User: The target is a DUF7683 domain-containing protein from Gammaproteobacteria.

Target sequence: MIYTVEAFDNGTGFLVFEETLPEGYDETLKKVMGWTADQQGWEGYDLTRSQLEALENILGKSIYDPAYIFQISCSEQN

Starting antibody Fv, numbered sequentially along each chain: VH: EVQLVESGGGLVQPGGSLRLSCAASGFTISNYIIHWVRQSPGKGLEWVARIDPGEGNTRYADSVKGRFTISADTSKNTAYLQMNSLRAEDTAIYYCSRGMSSNPRFFEYWGQGTLVTVSS VL: DIQMTQSPILLSASVGDRVTITCRASQDIRKKLAWYQQRTNGSPRLLIYSATRLESGVPSRFSGSRSGTDFTLTISSLQPEDEADYYCQQGLNLNGTFGAGTKVEIK

Modelled complex:
């Protein structure tokens, strides 16, 4: 499963940038997101500030900006 | 059973104000994105505003920025749309909708709608 | 922003017919597309999300498909209760742009 953090400009609603998480974080993401079932590869979720902080730790970089709305999306691997 | 019930629509003059309510039942609104979407003969279906009641984040369509305010009272499980400086082009049926929990950019549940008519 | 062009505007068909409705996005929206049904005097109802996935409680005669920026809603065997307006909506960005709609009539 591929997980991507998406940043949307609050003013325009446009997708500004994406950050793909490294592989191997399925179980960590279940805990961070509170998922009770496996993701199927079509899902997307708004991130709380706390959830985004956990994802920043996985990414190894700070991406938070109050001008953005952040989501995580799931997509299938080939 | 998930339900959304809009109220507060009516006839108002240009420049006037109305406050719409969206009473939710069967779920806790602080766990979902709540939207207002309107429908008019001239513009069809048009997204208006969204709120994350848990985080407090809001977003507005360009056509309503500075005039409309979306809010939520989680203790009443109710979202609101305060509409100020109303114009004739704001005439529409206003729906509140719950974003899909696993994809909040799609509108999973809708209320019955409330009609707002802006006319002199 | 993203424009969603639906065709046809009006479709008249008989019960049992296979019906197809098309929605074209003005740019690549990946699979971020939903279809809604709205019956006369009713509210919109989510049918299909993520281009091809059926919402819970929606009959299996409804299906969605994608070819590039062209999306199709198919009703495999039209039923009387399927007389409605149908809308597509893009979910690539937070603006949630809808198509203008397709009216399906039973003749």
């Amino acid at each position: 499963m591929i997980y991507t953090v998406e940043a949307f400009d609050n003013g325009t609603g446009f997708l500004v940038f994406e950050e793909t998480l490294p592989e191997g974080y399925d179980e960590t993401l279940k805990k961070v997101m509170g998922w009770t079932a496996d993701q199927q590869g079509w899902e997307g979720y708004d991130l709380t500030r706390s959830q985004l902080e956990a994802l920043e730790n996985i990414l190894g970089k700070s991406i938070y900006d109050p001008a953005y709305i952040f989501q995580i999306s799931c997509s299938e691997q080939n | 059973e998930v339900q959304l019930v809009e109220s507060g629509g009516g006839l108002v003059q240009p420049g006037g104000s109305l406050r719409l309510s969206c009473a939710a039942s069967g779920f806790t609104i602080s766990n979902y994105i709540i939207h207002w979407v309107r429908q008019s003969p001239g513009k069809g279906l048009e997204w208006v505003a969204r709120i994350d009641p848990g985080e407090g984040n809001t977003r507005y369509a360009d056509s309503v920025k500075g005039r409309f305010t979306i809010s939520a009272d989680t203790s009443k499980n109710t979202a609101y749309l305060q509409m100020n400086s109303l114009r004739a082009e704001d005439t529409a049926i206003y729906y509140c909708s719950r974003g899909m929990s696993s994809n909040p950019r799609f509108f999973e549940y809708w209320g019955q709608g409330t009609l707002v008519t802006v006319s002199s | 922003d993203i424009q969603m062009t639906q065709s046809p505007i009006l479709l008249s068909a008989s019960v049992g017919d296979r019906v197809t409705i098309t929605c074209r996005a003005s740019q690549d929206i990946r699979k971020k597309l939903a279809w809604y049904q709205q019956r006369t005097n009713g509210s919109p109802r989510l049918l299909i999300y993520s281009a091809t996935r059926l919402e819970s409680g929606v009959p299996s005669r409804f299906s969605g498909s994608r070819s590039g920026t062209d999306f199709t809603l198919t009703i495999s065997s039209l039923q009387p209760e399927d007389e409605a307006d149908y809308y597509c909506q893009q979910g690539l960005n937070l603006n949630g742009t809808f198509g203008a709609g397709t009216k399906v009539e039973i003749k």

All structures and binding effects here are computed predictions rather than experimental measurements.

In the first round, what does VH S101K + VL N93R do?

Reply: The pair is predicted to be very harmful. VH S101 only grazes the target's G44 and Y45, and the lysine grazes just Y45. VL N93 lightly touches the target's F8, G13, F14 and L15, while the arginine rests against G13 and F14 and hydrogen-bonds to the T12 backbone. However, VH T58 loses its backbone hydrogen bond to target N10, VH R59 leaves I69, and VL D1 leaves F14. Neither mutation can be blamed alone.

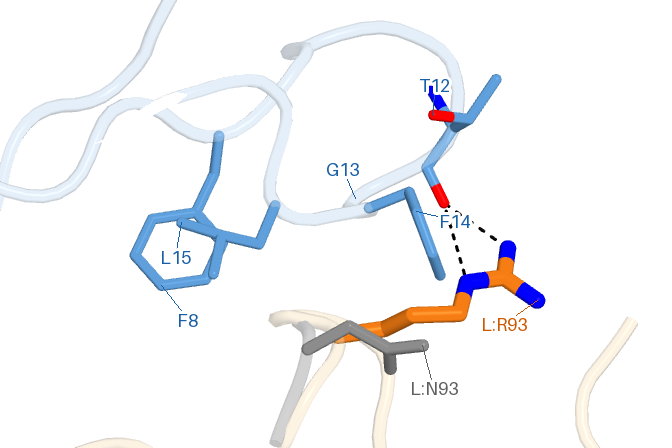
VL N93R beside target F8 and T12 to L15, with the old side chain gray, the new one orange and target residues blue. In every panel, a dashed line is a polar contact in that particular model; the discussion ignores those that don't recur across predictions.

User: What about VL G96A?

Reply: This is predicted to be very harmful. Neither residue at this CDR-L3 position makes steady target contact. VL R30 gains a salt bridge to target E6, but VH T58 and R59 lose hydrogen bonds to the target's N10 and T12, and VH R105 leaves F8. The loop may need glycine's flexibility or small size.

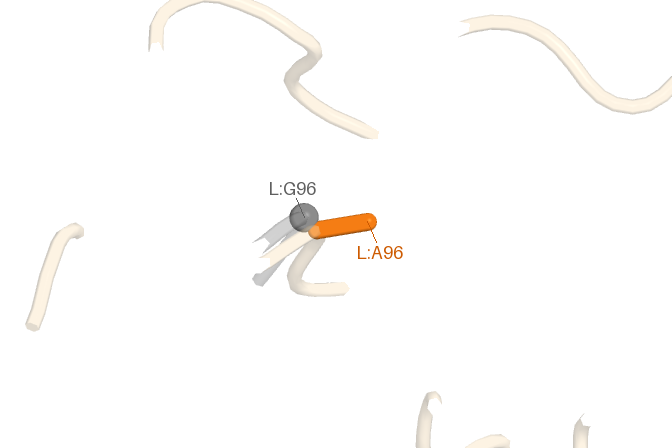
VL G96A, with no target residue near enough to draw.

User: And VH R59Y, in CDR-H2?

Reply: The tyrosine is predicted to be strongly harmful. Arginine hydrogen-bonds to the target backbone at N10 and T12. Tyrosine still lies against N10 and I69 and bonds to the G13 backbone, and VL N93 gains contacts, but both original bonds disappear, as does that of VH T58. This target loop probably suits arginine's multiple hydrogen-bond donors.

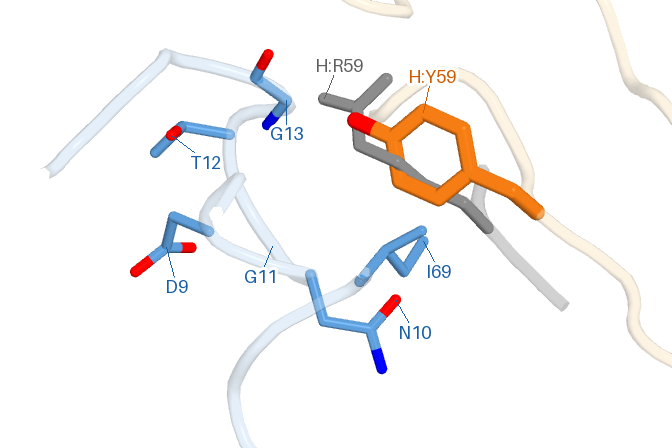
VH R59Y with target D9 to G13 and I69.

User: How does VH E55S fare?

Reply: It is predicted to be harmful. The CDR-H2 glutamate rests against target T48, which the shorter serine apparently cannot reach. VH R105 also loses its packing against target Q71.

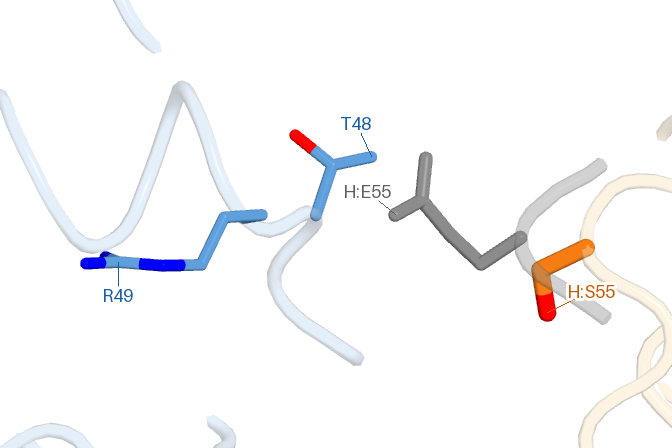
VH E55S near target T48 and R49.

User: What happens with VH I33Y, in CDR-H1?

Reply: That change is predicted to be harmful. Isoleucine sits against target D46, and tyrosine adds a hydrogen bond to it, while VL K32 gains one to target S73. Yet VH R50 loses its salt bridge to D46, and VH E55 and T58 lose their contacts. The ring may crowd CDR-H2.

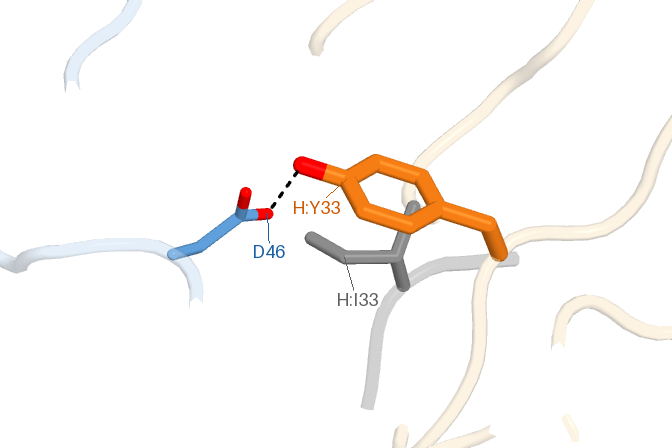
VH I33Y next to target D46.

User: What does VL N93Y do?

Reply: It is predicted to be very harmful. Tyrosine replaces asparagine's light contacts with packing against target F14, but VL D1 loses F14, VL L94 loses G13, and VH R105 loses F8. A bulky residue here seems to displace its neighbours.

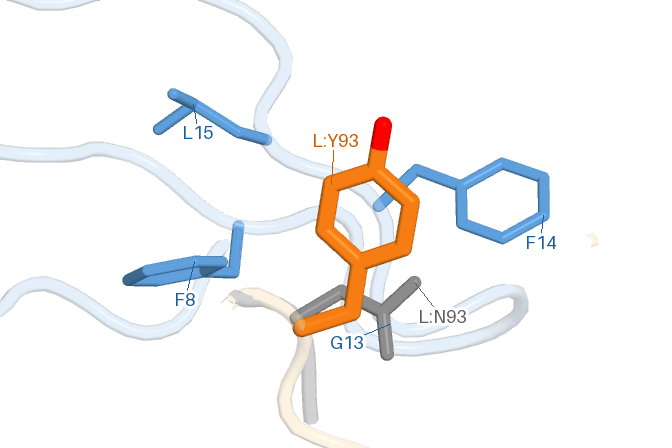
VL N93Y with target F8, G13, F14 and L15.

User: And next door, VL L94K?

Reply: Lysine is predicted to be severely harmful. The leucine nestles among the target's F8, G13 and I69 and forms a backbone-to-backbone hydrogen bond with G13. The mutant yields no reliable bound structure, so its contacts are unknown. Burying a charge in this hydrophobic patch is plausibly costly.

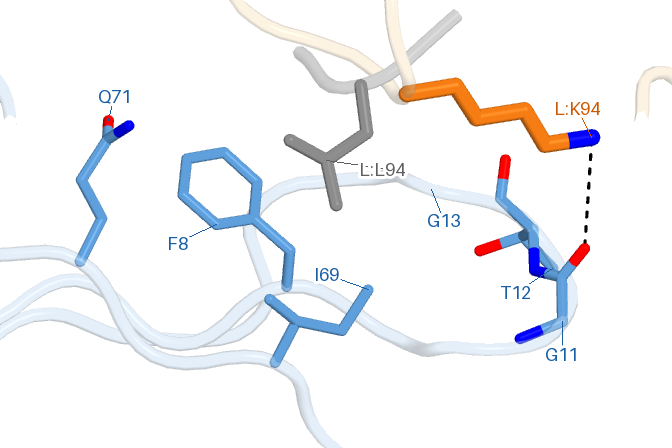
VL L94K amid target F8, G11 to G13, I69 and Q71.

User: What about VL N93D?

Reply: This is predicted to be helpful, and it becomes the running best. Aspartate settles against target F14, which asparagine only brushes, and no other contact is lost. Keeping asparagine's size may avoid the disruption seen with larger residues.

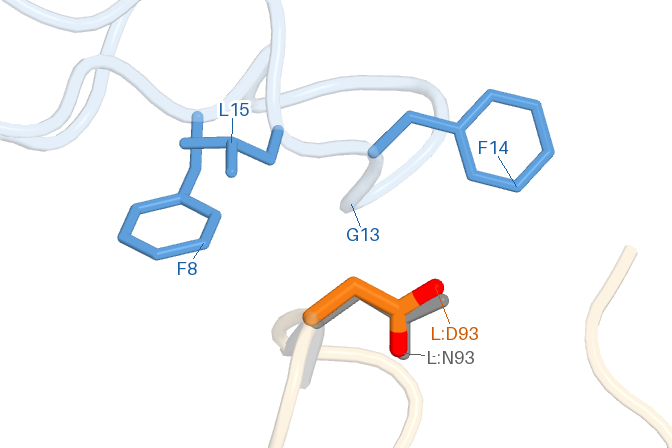
VL N93D beside target F8, G13, F14 and L15.

User: From there, how does VL D93S do?

Reply: Serine is predicted to be harmful, so aspartate stays. Both touch target F14, though VH R59 loses a contact with target G13. Smallness alone seems insufficient, and the contacts do not reveal whether aspartate's charge or shape matters.

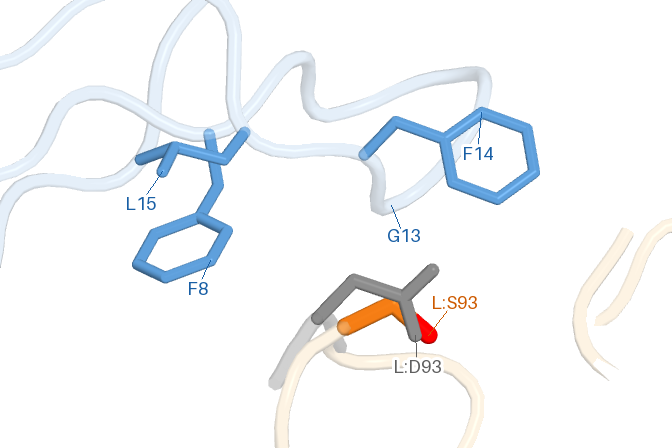
VL D93S with target F8, G13, F14 and L15.

User: What comes of VH F106Y + VL L92M?

Reply: Together they are predicted to be helpful, and both join VL N93D in the running best. VH position 106, in CDR-H3, has no steady target contact with either ring, and VL position 92 skims the target's F8 and L15 before and after. The contacts neither explain the gain nor single out one mutation.

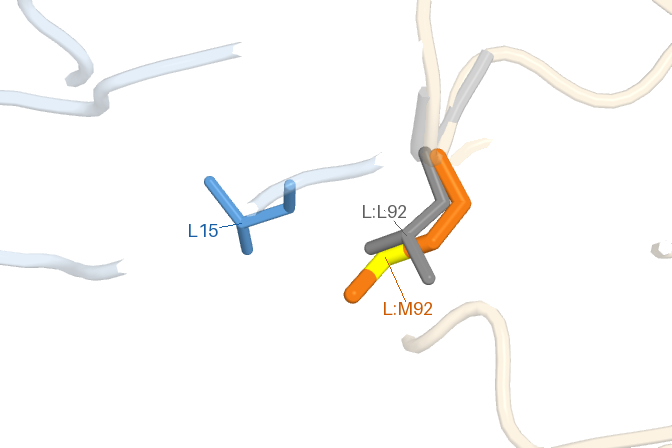
VL L92M near target L15.

User: And VH R105G + VL Y49V?

Reply: The combination is predicted to be harmless, with no real gain, and is not kept. Glycine gives up the CDR-H3 arginine's salt bridge to target E6, hydrogen bond to Q71 and packing against F8. The framework valine touches target W42, as tyrosine does. VH N103 gains packing against W42, while VH R59 loses G13. The arginine may be dispensable, or the changes may offset each other.

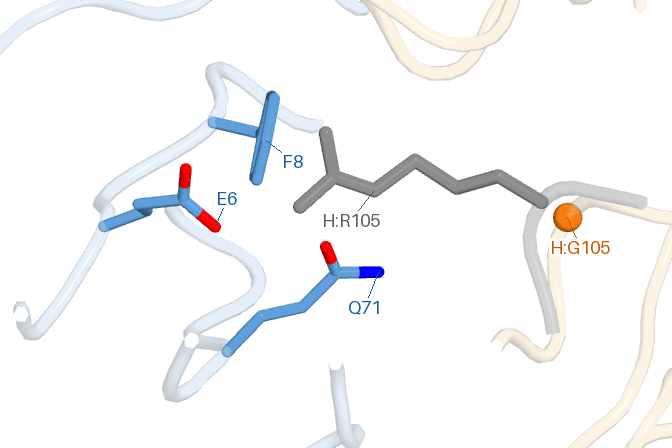
VH R105G with target E6, F8 and Q71.

User: What about VH S102D + VH R105K?

Reply: This pair is also predicted to be harmless, leaving the running best unchanged. Aspartate keeps serine's contacts with the target's W42, E43 and Y45 and its backbone bond to G44. Lysine retains F8 and Q71 but not the E6 salt bridge, again suggesting that this bridge is not essential.

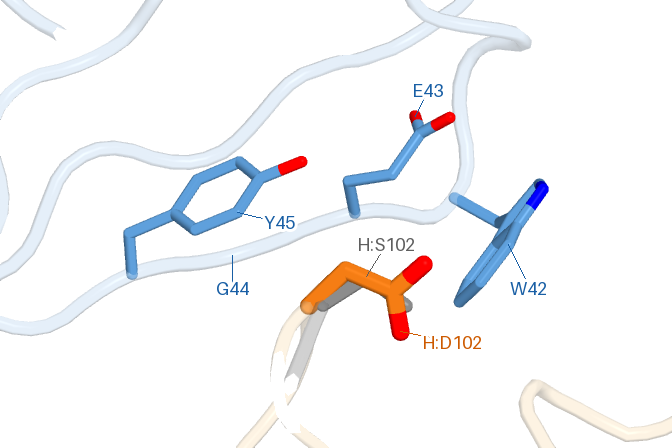
VH S102D beside target W42 to Y45.

User: How does VL K32R, in CDR-L1, fare?

Reply: It is predicted to be helpful and enters the running best. Lysine hardly reaches target E6, whereas arginine forms a salt bridge with it, as VL R30 now does too. VH N103 gains packing against the target's W42 and G44, though VH R105 leaves F8. Arginine's longer reach and broad charged tip probably suit this carboxylate.

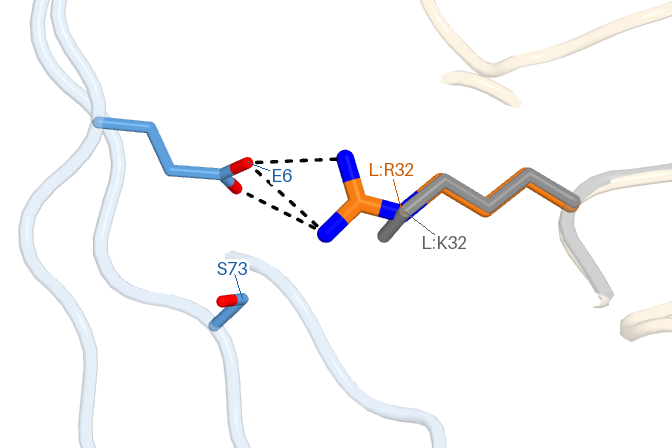
VL K32R near target E6 and S73.

User: And VL R53I, in CDR-L2?

Reply: The swap is predicted to be harmless, but it brings no gain and is dropped. Both side chains lie against target W42, suggesting that this contact needs nonpolar surface more than charge.

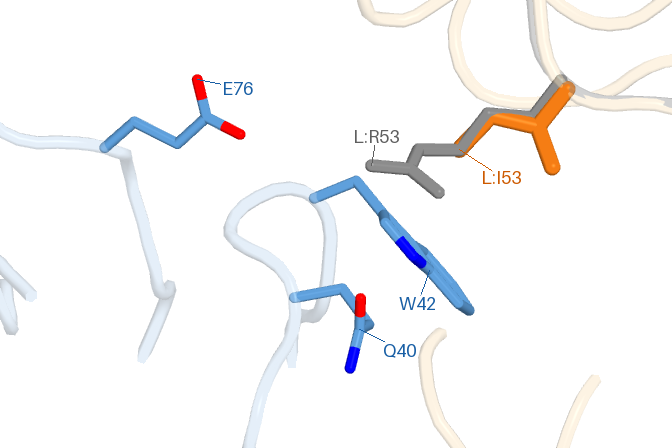
VL R53I with target Q40, W42 and E76.

User: What does VH S102D do alone?

Reply: By itself it is predicted to be harmless, with no change to the running best. Aspartate adds a hydrogen bond to target Y45, loses contact with E43, and keeps the backbone bond to G44. That bond needs no particular side chain, which may explain the tolerance.

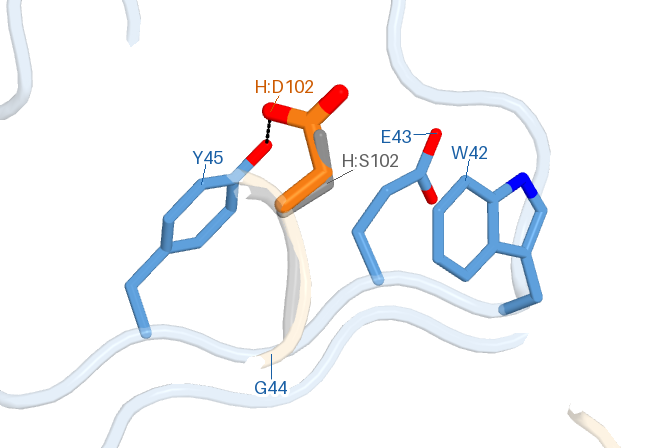
VH S102D against target W42, E43, G44 and Y45.

User: What about VH I33R?

Reply: Arginine is predicted to be harmful, so isoleucine stays. It replaces packing against target D46 with a salt bridge, but VH R50 loses its own bridge there, and VH E55 and T58 lose the target's T48 and N10. Tyrosine causes the same losses, suggesting that larger residues compete with VH R50.

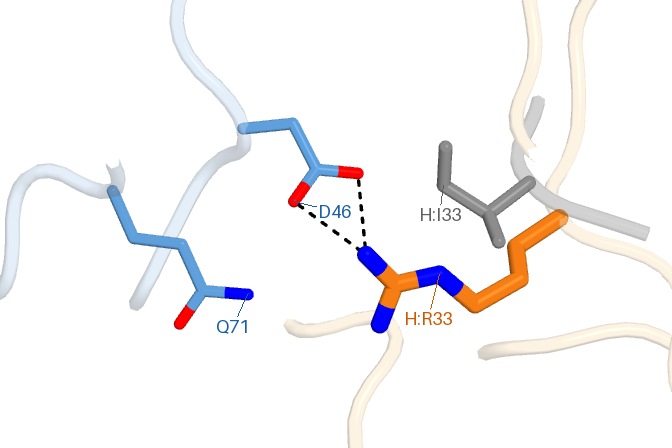
VH I33R near target D46 and Q71.

User: Which design is best overall, and what does this target want?

Reply: The best carries VH F106Y + VL K32R + VL L92M + VL N93D. It is predicted to bind far better than the start, with a confidently modelled interface.

Its sequence is: VH: EVQLVESGGGLVQPGGSLRLSCAASGFTISNYIIHWVRQSPGKGLEWVARIDPGEGNTRYADSVKGRFTISADTSKNTAYLQMNSLRAEDTAIYYCSRGMSSNPRYFEYWGQGTLVTVSS VL: DIQMTQSPILLSASVGDRVTITCRASQDIRKRLAWYQQRTNGSPRLLIYSATRLESGVPSRFSGSRSGTDFTLTISSLQPEDEADYYCQQGMDLNGTFGAGTKVEIK

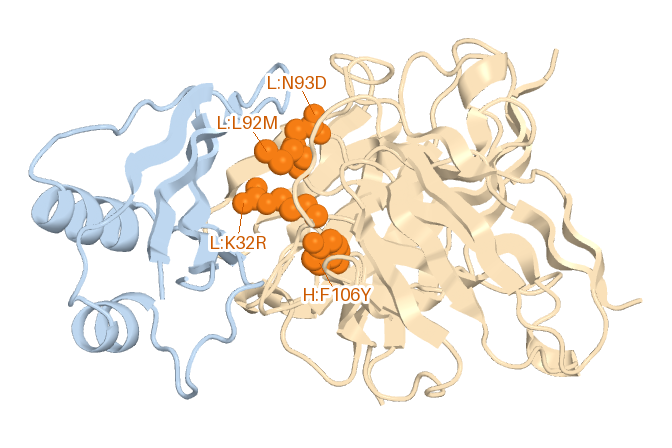
The final complex, with the target pale blue, the binder pale orange and side chains that differ from the start as orange spheres.

Along the target's F8 to F14 stretch and nearby I69, the predictions favor hydrophobic leucine at VL 94, aspartate at VL 93, and arginine at VH 59 to bond with the backbone. Just off the interface, they favor glycine at VL 96.

For the target's acidic residues, they favor arginine at VL 32, joining VL R30 at E6, and a compact isoleucine at VH 33 that leaves D46 to VH R50. VH E55 is preferred over serine beside target T48. VH Y106 and VL M92 are supported only as a pair.

The target's W42 to Y45 stretch is held by CDR-H3 backbone bonds and surrounding packing, with room for variation at VH 102 and VL 53. The predictions argue against bulk at VL 93 or VH 33, lysine at VL 94, and mutations that gain a contact by displacing established ones.